# Fitting a helical minibinder to CheD

A cysteine, set in a loop beside a glycine and a serine, is the most distinctive residue of this site on CheD, a probable chemoreceptor glutamine deamidase from Pseudomonadota. All structures and binding outcomes here come from computation rather than measurement.

The target sequence: MIATSTTSTVRTVRQTIMQGEARASADERVIMSTVLGSCVATCLYDPIARVGGMNHYLLAKPLDQSVACSDGSYGLYLMELLINEMLKLGADKRRMKARLYGGANMSAGLSRIGSENAAFARQFLRDEAIQTVFEDLEGSNARRIEFSPVNGLVRARTVVGEAVPSIKPINLTKDNPRGGSQGQLGDVDLF

The starting binder, 65 residues long: MKDPAIREAEEIIKEWPGVPKRILKRHLRLFKRFLKNNPDAPLKILESFLLKMQYALQDEWLRRR

Backbone model:
């Protein structure tokens, strides 16, 4: 009786996964949600342990270690954190399945950022031998997703038809008297 | 007189009117603190910080849709 579950479920516990966060749960009431422009979310699920988790990251690599070493939003750190949180709850890495979302290229001048985040996620999962069972990556639209960590189910909606403010390239050299060899734009920093 | 990087951060903030002022001010404070703590940071690092700030503000804007 599918309809009976709608009347007996008093409430769900919603967790918004912010940029720079990773969380895992084995609680059947938990729904993890996030909104993704060029950021990527990884949803991991162990169907035997019934443990899942989600991370949300913007950049695949940290900025310069000496000036940005406390930035917890880079992809490698958040992937490791997500896996560790699932292991603490009894998941087995060899059983984990992944779903990937986000990485939209919503600004013509910066369209590579979303694709670069997606490429990192794909490569990380290959390197760790974690099976990717679904991808909804890149494209031109933002996504809102909701993930049930215990059931491994994701619902996704495209955010369409609105004027999302554009991400603009930054060039400090043209207005900065500090020096001439500083025209290196940041797409190299992503890898 | 004002640091060009701070001017750029202030211009970025103006592009996101749908984000609450509290959140906009927080991001500006974080950038100013970063500059104070890293006076010799390369311009490339400052540019990366400001790019990341824009993506964070875009996420905040999208969350309110």
């Amino acid at each position: 009786m599918i309809a009976t579950s709608t009347t007996s479920t008093v409430r769900t516990v919603r967790q918004t996964i912010m940029q720079g966060e990773a969380r895992a749960s084995a609680d059947e009431r938990v729904i993890m949600s996030t909104v993704l422009g060029s950021c990527v979310a990884t949803c991991l699920y162990d169907p035997i342990a019934r443990v899942g988790g989600m991370n949300h990251y913007l950049l695949a690599k940290p900025l310069d270690q000496s000036v940005a070493c406390s930035d917890g939003s880079y992809g490698l750190y958040l992937m490791e954190l997500l896996i560790n949180e699932m292991l603490k709850l009894g998941a087995d890495k060899r059983r984990m399945k992944a779903r990937l979302y986000g990485g939209a290229n919503m600004s013509a001048g910066l369209s590579r950022i979303g694709s670069e985040n997606a490429a990192f996620a794909r490569q990380f999962l290959r390197d760790e031998a974690i099976q990717t069972v679904f991808e909804d990556l890149e494209g031109s639209n933002a996504r809102r997703i909701e993930f049930s960590p215990v059931n491994g189910l994701v619902r996704a909606r495209t955010v369409v038809g609105e004027a999302v403010p554009s991400i603009k390239p930054i060039n400090l050299t043209k207005d900065n008297p500090r020096g001439g060899s500083q025209g290196q734009l940041g797409d190299v920093d992503l890898f | 007189m004002k640091d060009p990087a701070i001017r750029e951060a202030e211009e970025i903030i103006k592009e996101w009117p749908g984000v609450p002022k509290r959140i906009l001010k927080r991001h500006l404070r974080l950038f100013k603190r970063f500059l104070k703590n890293n006076p010799d940071a390369p311009l490339k690092i400052l540019e990366s910080f400001l790019l990341k700030m824009q993506y964070a503000l875009q996420d905040e804007w999208l969350r309110r849709r």

At the outset, the binder's third helix supplies most of the interface. It passes the loop holding target Cys39 and follows a long target loop that includes Val164, Ile167, Ile170 and Leu172. The binder's first helix also meets this long loop. Each variant is made from the working design, the best so far, and compared with it. Changes are always in the binder, and target residues are marked as such.

## The third helix and its neighbours

Problem: What does Leu50Met + Tyr55Phe, both in the third helix, do to the starting design?

Solution: The pair is predicted to be tolerated, with no gain, and is not kept. Met50 lies against target Ile170 and Leu172, as leucine does. Phe55, lacking the hydroxyl, keeps target Ile113 and Ile167 and trades target Ser38 for Leu58. Similar hydrophobic side chains appear to do similar work.

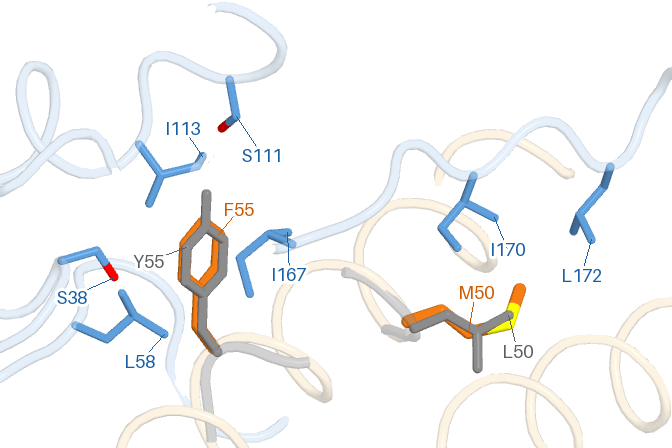
Tyr55Phe and Leu50Met near target Ile113, Ile167, Ile170 and Leu172, with old side chains gray, new ones orange and target residues blue. Each close-up shows one of several predicted models, with close polar atoms joined by dashes; the text counts only contacts that most of the models share.

Problem: How does the same helix take Leu43Asn + Gln58Val + Asp59Leu?

Solution: The variant ranks worse. In the working design, Leu43 rests on target Leu172 and Thr173, Gln58 meets target Met106, Val164 and Ile167, and Asp59 hydrogen-bonds to target Gln19. The variant cannot be placed reliably, so which replacement matters is unknown.

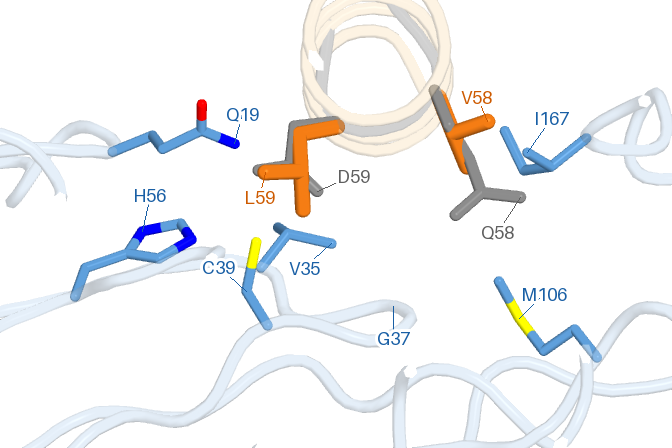
Asp59Leu and Gln58Val laid onto the earlier pose, near target Gln19, His56, Met106 and Ile167.

Problem: What follows from Asp59Glu alone, which adds a methylene and keeps the charge?

Solution: The modelled interface improves, and this becomes the working design. The hydrogen bond moves from target Gln19 to His56, the binder shifts, and its Leu62 picks up target Val164. Reaching the histidine plausibly helps seat the helix.

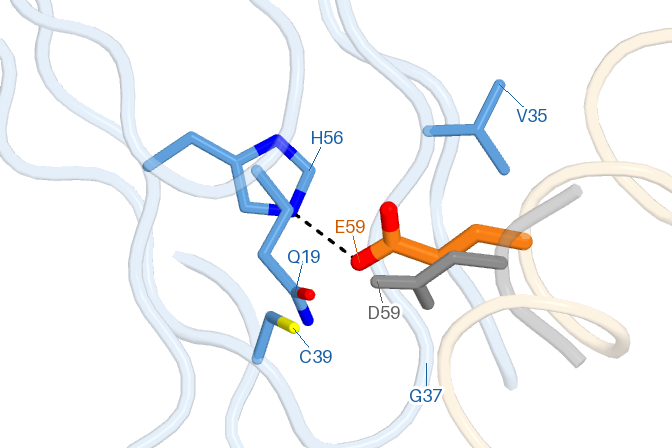
Asp59Glu among target Gln19, Gly37, Cys39 and His56.

Problem: What happens with Lys44Asp + Leu62Pro, at opposite ends of the third helix?

Solution: It scores far below the working design, with no dependable pose. Lys44 has no steady partner to lose, but Leu62 nestles against target Val35, Ala142 and Val164, and its backbone hydrogen-bonds to target Arg144. Helix-breaking proline is the likelier culprit, though it is not tested alone.

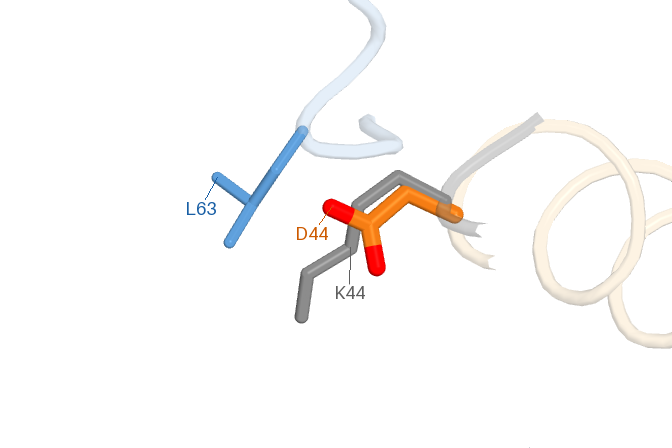
Lys44Asp laid onto the earlier pose, near target Leu63.

Problem: Suppose Leu50Tyr puts an aromatic ring midway along the helix. What then?

Solution: The modelled interface deteriorates. Tyrosine keeps leucine's partners, target Ile170 and Leu172, and binder Ser48 gains target Leu63. However, binder Glu8 leaves target Leu172, while target Lys168 loses its salt bridge to binder Glu15 and its packing with binder Gln54. The larger ring seems to unsettle its neighbours in this setting.

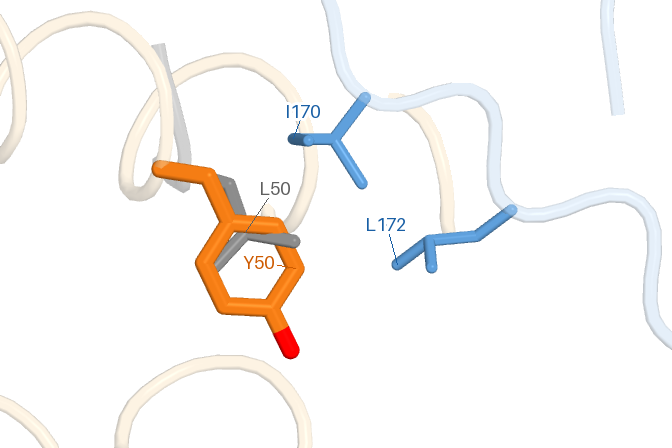
Leu50Tyr beside target Ile170 and Leu172.

## Around the cysteine loop

Problem: How does Glu59Leu + Arg65His, altering the third helix and the final residue, compare?

Solution: It ranks about the same and is not adopted. Leu59 replaces the hydrogen bond to target His56 with packing against that residue and target Gln19. His65 only grazes target Arg144, losing a backbone hydrogen bond, while binder Tyr55 gains a bond to target Ser107. These new contacts may offset the lost ones.

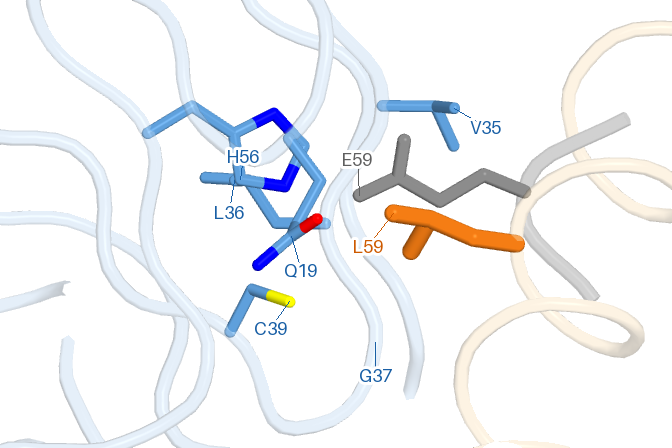
Glu59Leu among target Gln19, Cys39 and His56.

Problem: And what of Trp16Asn + Glu59His, which also alters the loop after the first helix?

Solution: This pair is predicted to weaken binding. The small, polar Asn16 keeps target Pro165 but loses Ile167. His59 sits against target Met18 and Val35, without the bond to His56. Binder Ile12 also loses target Ile170, and binder Lys52 its salt bridge to target Asp71. Either change could be responsible.

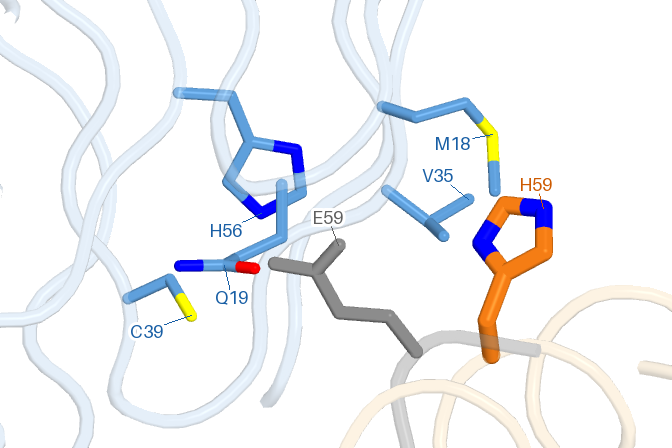
Glu59His with target Met18, Val35 and His56.

Problem: Where does Ile45Met + Tyr55Phe + Leu62Met, all in the third helix, land?

Solution: It scores level with the working design, which stays. Phe55 and Met62 reproduce their predecessors' contacts, suggesting that neither the hydroxyl nor leucine's branching is essential. Position 45 exchanges target Asp64 for a faint touch on target Cys69, and binder Glu15 loses its salt bridge to target Lys168.

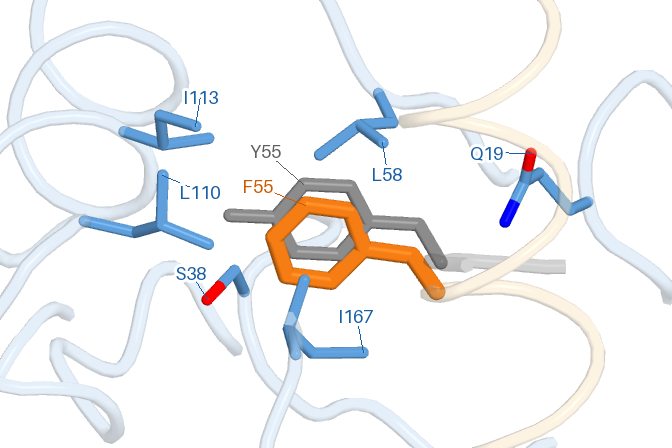
Tyr55Phe among target Ser38, Leu58, Ile113 and Ile167.

## Along the target's long loop

Problem: What comes of Pro4Lys + Leu50Tyr + Tyr55Ala, spanning the first and third helices?

Solution: The variant ranks better, and all three changes are carried forward. Where proline has no steady contact, Lys4 lies on target Leu172 and hydrogen-bonds to the backbone of target Lys174. Tyr50 covers target Pro169 and Ile170 instead of Ile170 and Leu172. Ala55 keeps target Leu58 but gives up Ser38, Ile113 and Ile167.

The binder shifts: its Glu8 moves from target Leu172 to Asn171, and its Ile12 from target Ile170 to Lys168. Since Leu50Tyr alone ranks worse, its companions may permit a pose that accommodates the ring, but neither can be credited separately.

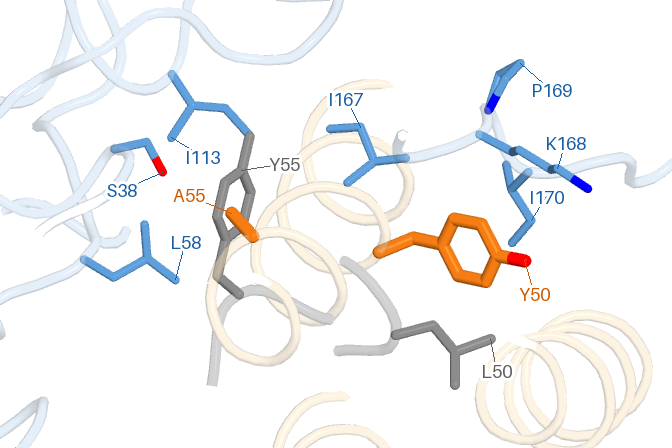
Tyr55Ala and Leu50Tyr with target Leu58, Ile167, Pro169 and Ile170.

Problem: How does rearranging charges through Arg7Met + Glu8His + Gln58Glu play out?

Solution: It is predicted to be damaging. Met7 removes a like charge near target Arg178, but His8 retains only target Ile170, losing glutamate's backbone bond to target Asn171 and salt bridge to target Lys174. Glu58 meets target Met106 in place of Val164 and Ile167, and cannot donate glutamine's hydrogen bond to the target Pro165 backbone. In the shifted pose, these losses probably outweigh the relieved repulsion.

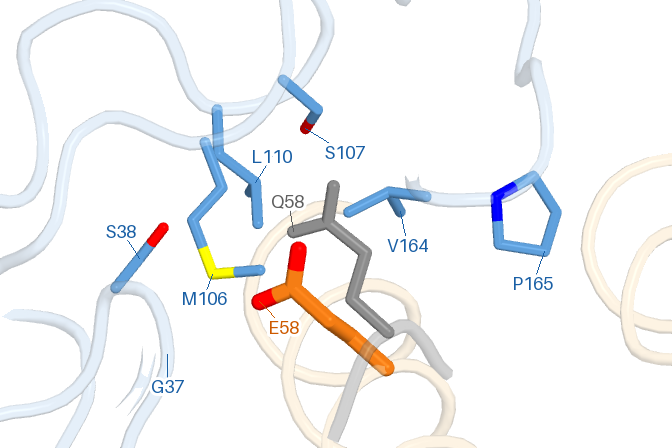
Gln58Glu near target Met106, Val164 and Pro165.

Problem: What do the larger side chains of Ala5Phe + Glu47Arg + Ala56Lys bring to these two helices?

Solution: The variant scores below the working design. Phe5 meets target Ile170 and Leu172 more fully than alanine, but Arg47 only skims target Ile170, where glutamate sits snugly. Lys56 leans on target Gln19 without alanine's backbone hydrogen bond. The binder moves and its Glu15 loses target Lys168, so added bulk may cost more than it supplies.

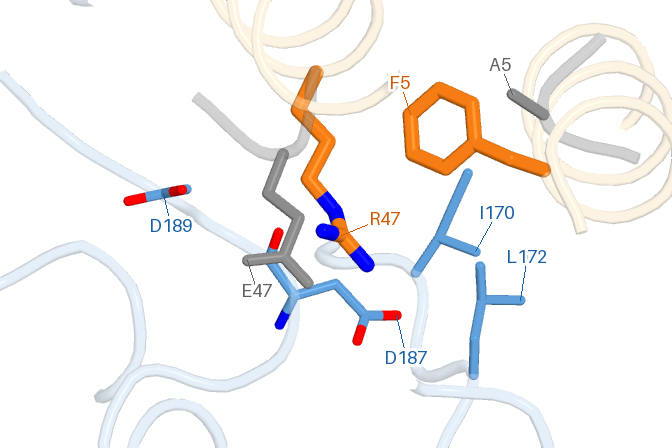
Glu47Arg and Ala5Phe near target Ile170, Leu172 and Asp189.

## The cysteine loop and nearby strands

Problem: What is the effect of Pro42Val + Ala55Tyr + Glu59Gln, in and just before the third helix?

Solution: It ranks far worse, and no trustworthy pose emerges. In the working design, Pro42 touches target Val67 and Ala55 target Leu58. Glu59 by now hydrogen-bonds to target Gln19 and His56 and the target backbone at Gly37 and Cys39. A neutral amide may serve that network poorly, or the restored Tyr55 may no longer fit; the causes cannot be separated.

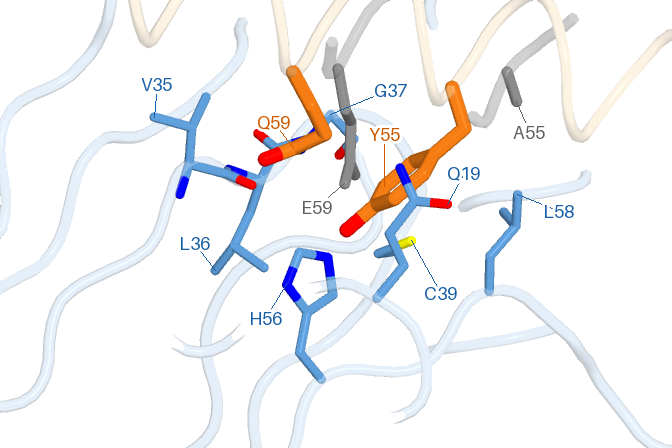
Glu59Gln and Ala55Tyr laid onto the earlier pose, near target Gly37, Cys39, His56 and Leu58.

Problem: How does Trp16Phe + Arg63Met, in the first loop and late in the third helix, fare?

Solution: The pair is predicted to strengthen binding and joins the working design. Phe16 holds target Pro165 with a smaller ring. Met63 keeps arginine's partners, target Met18 and Val35, and adds Thr16. An uncharged chain plausibly suits this largely nonpolar patch, although neither change is isolated. The pose shifts too, parting binder Phe49 from target Asp71 and binder Leu51 from target Ile167.

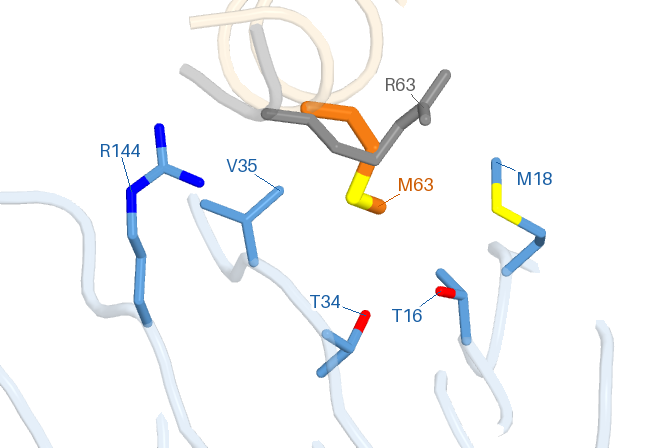
Arg63Met beside target Thr16, Met18 and Val35.

## The rim around target Ile170 and Leu172

Problem: What does Lys4Arg, one positive side chain for another, do early in the first helix?

Solution: The ranking is essentially unchanged, so Lys4 stays. Lysine now contacts target Leu172 and Asn176; arginine contacts target Leu172 and Lys174 and bonds to the target Asn171 backbone. An extra hydrogen bond need not be an advantage, perhaps because water competes for it.

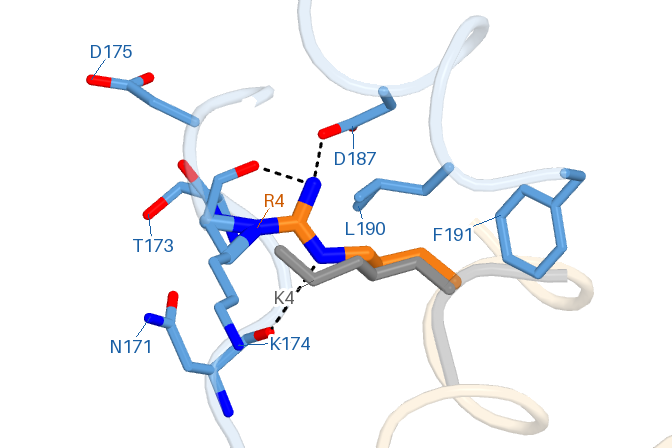
Lys4Arg near target Asn171, Thr173 and Lys174.

Problem: What if Glu47Ile + Glu60Gln removes two negative charges from the third helix?

Solution: The modelled interface holds steady, and neither change is kept. Ile47 loses the hydrogen bond to the target Ile170 backbone and scarcely reaches that residue. Position 60 brushes target Met18 and Gln19 either way. The contacts do not explain why the lost bond costs so little.

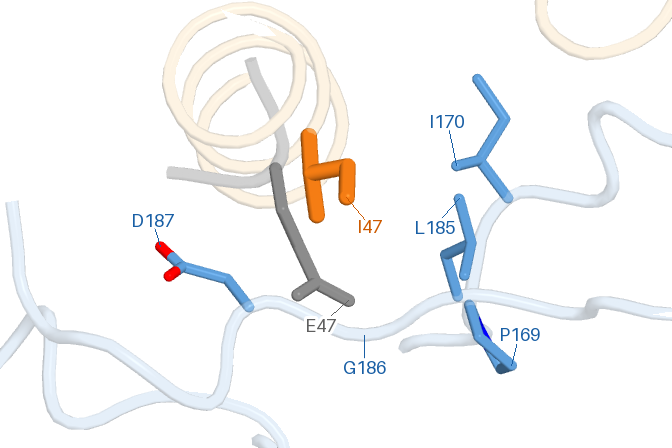
Glu47Ile near target Pro169 and Ile170.

Problem: How does Leu43Phe, at the start of that helix, rank?

Solution: It comes out about even, and leucine remains. The ring settles against target Ile170 and Leu172, whereas leucine only skirts the latter. Extra packing at this edge apparently adds little.

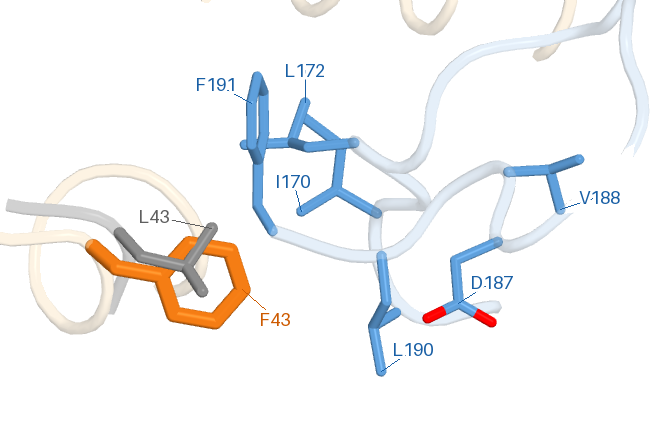
Leu43Phe beside target Ile170 and Leu172.

Problem: What results from Arg7Gln + Lys14Trp in the first helix?

Solution: The pair is predicted to be tolerated but is not retained. Neither position engages the target steadily, before or after, which probably explains why even tryptophan makes no clear difference.

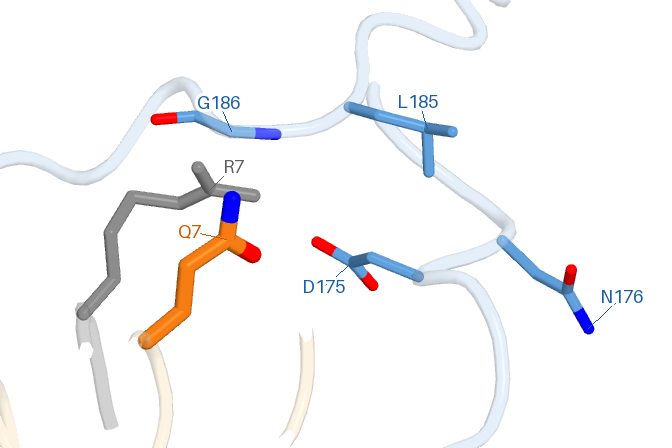
Arg7Gln with target Asp175 and Asn176.

Problem: Where does Ala5Ser + Glu47Asp + Glu60Arg, across the first and third helices, fall?

Solution: It ranks worse. Ser5 is as marginal a contact as alanine, Asp47 keeps the target Ile170 backbone bond and adds Pro169, and Arg60 gains firmer contact with target Met18. These local contacts do not explain the decline. Losses elsewhere may: although binder Asn38 gains a bond to target Ser66, binder Glu8 loses its bond to the target Asn171 backbone, and binder Met63 leaves target Thr16.

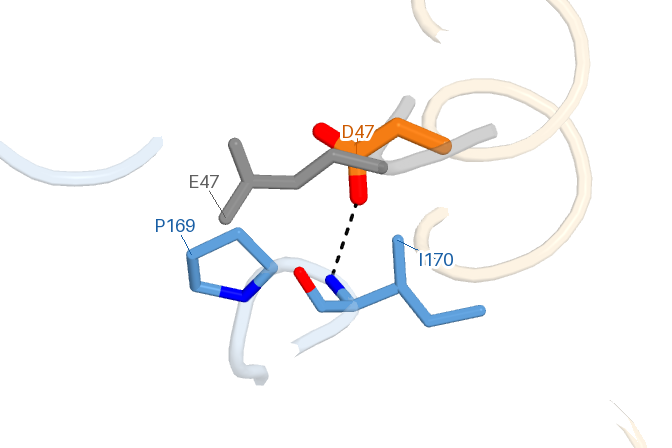
Glu47Asp beside target Pro169 and Ile170.

## The whole interface

The best design overall carries Pro4Lys + Trp16Phe + Leu50Tyr + Tyr55Ala + Asp59Glu + Arg63Met. It ranks far better than the start, and its interface is predicted with confidence.

Its sequence: MKDKAIREAEEIIKEFPGVPKRILKRHLRLFKRFLKNNPDAPLKILESFYLKMQAALQEEWLMRR

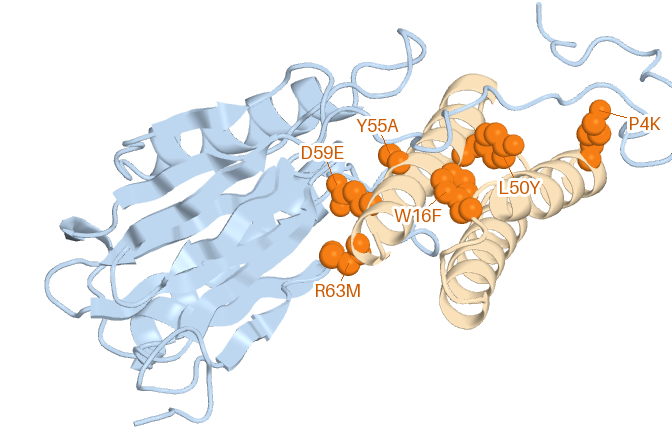
The final complex, with the target pale blue, the binder pale orange and side chains that differ from the start as orange spheres.

At the cysteine loop, the predictions favor glutamate at binder position 59, where it hydrogen-bonds to target Gln19, His56 and the backbone from Gly37 to Cys39. Asp59Glu is the only change predicted to be advantageous on its own, though leucine holds level in one earlier pairing. Nearby, they favor hydrophobic side chains: Trp61 against target Ala163 to Pro165, leucine or methionine at 62 against target Val35 and Val164, and Met63 against target Met18, introduced together with Phe16 on target Pro165.

Along the long loop, the favored design combines packing with hydrogen bonds to the target backbone, from binder Glu8 to Asn171, binder Gln54 to Lys168 and binder Gln58 to Pro165. Salt bridges join binder Glu15 to target Lys168 and binder Lys52 to target Asp71. Tyr50 is favored only in company, here with Lys4 and the small Ala55.

The predictions discourage combinations that put proline at 62, asparagine at 16, or histidine or glutamine at 59, or that replace Glu8 or Gln58. Added contacts at the rim offer little by themselves, so each change is best judged by what happens across the whole modelled interface.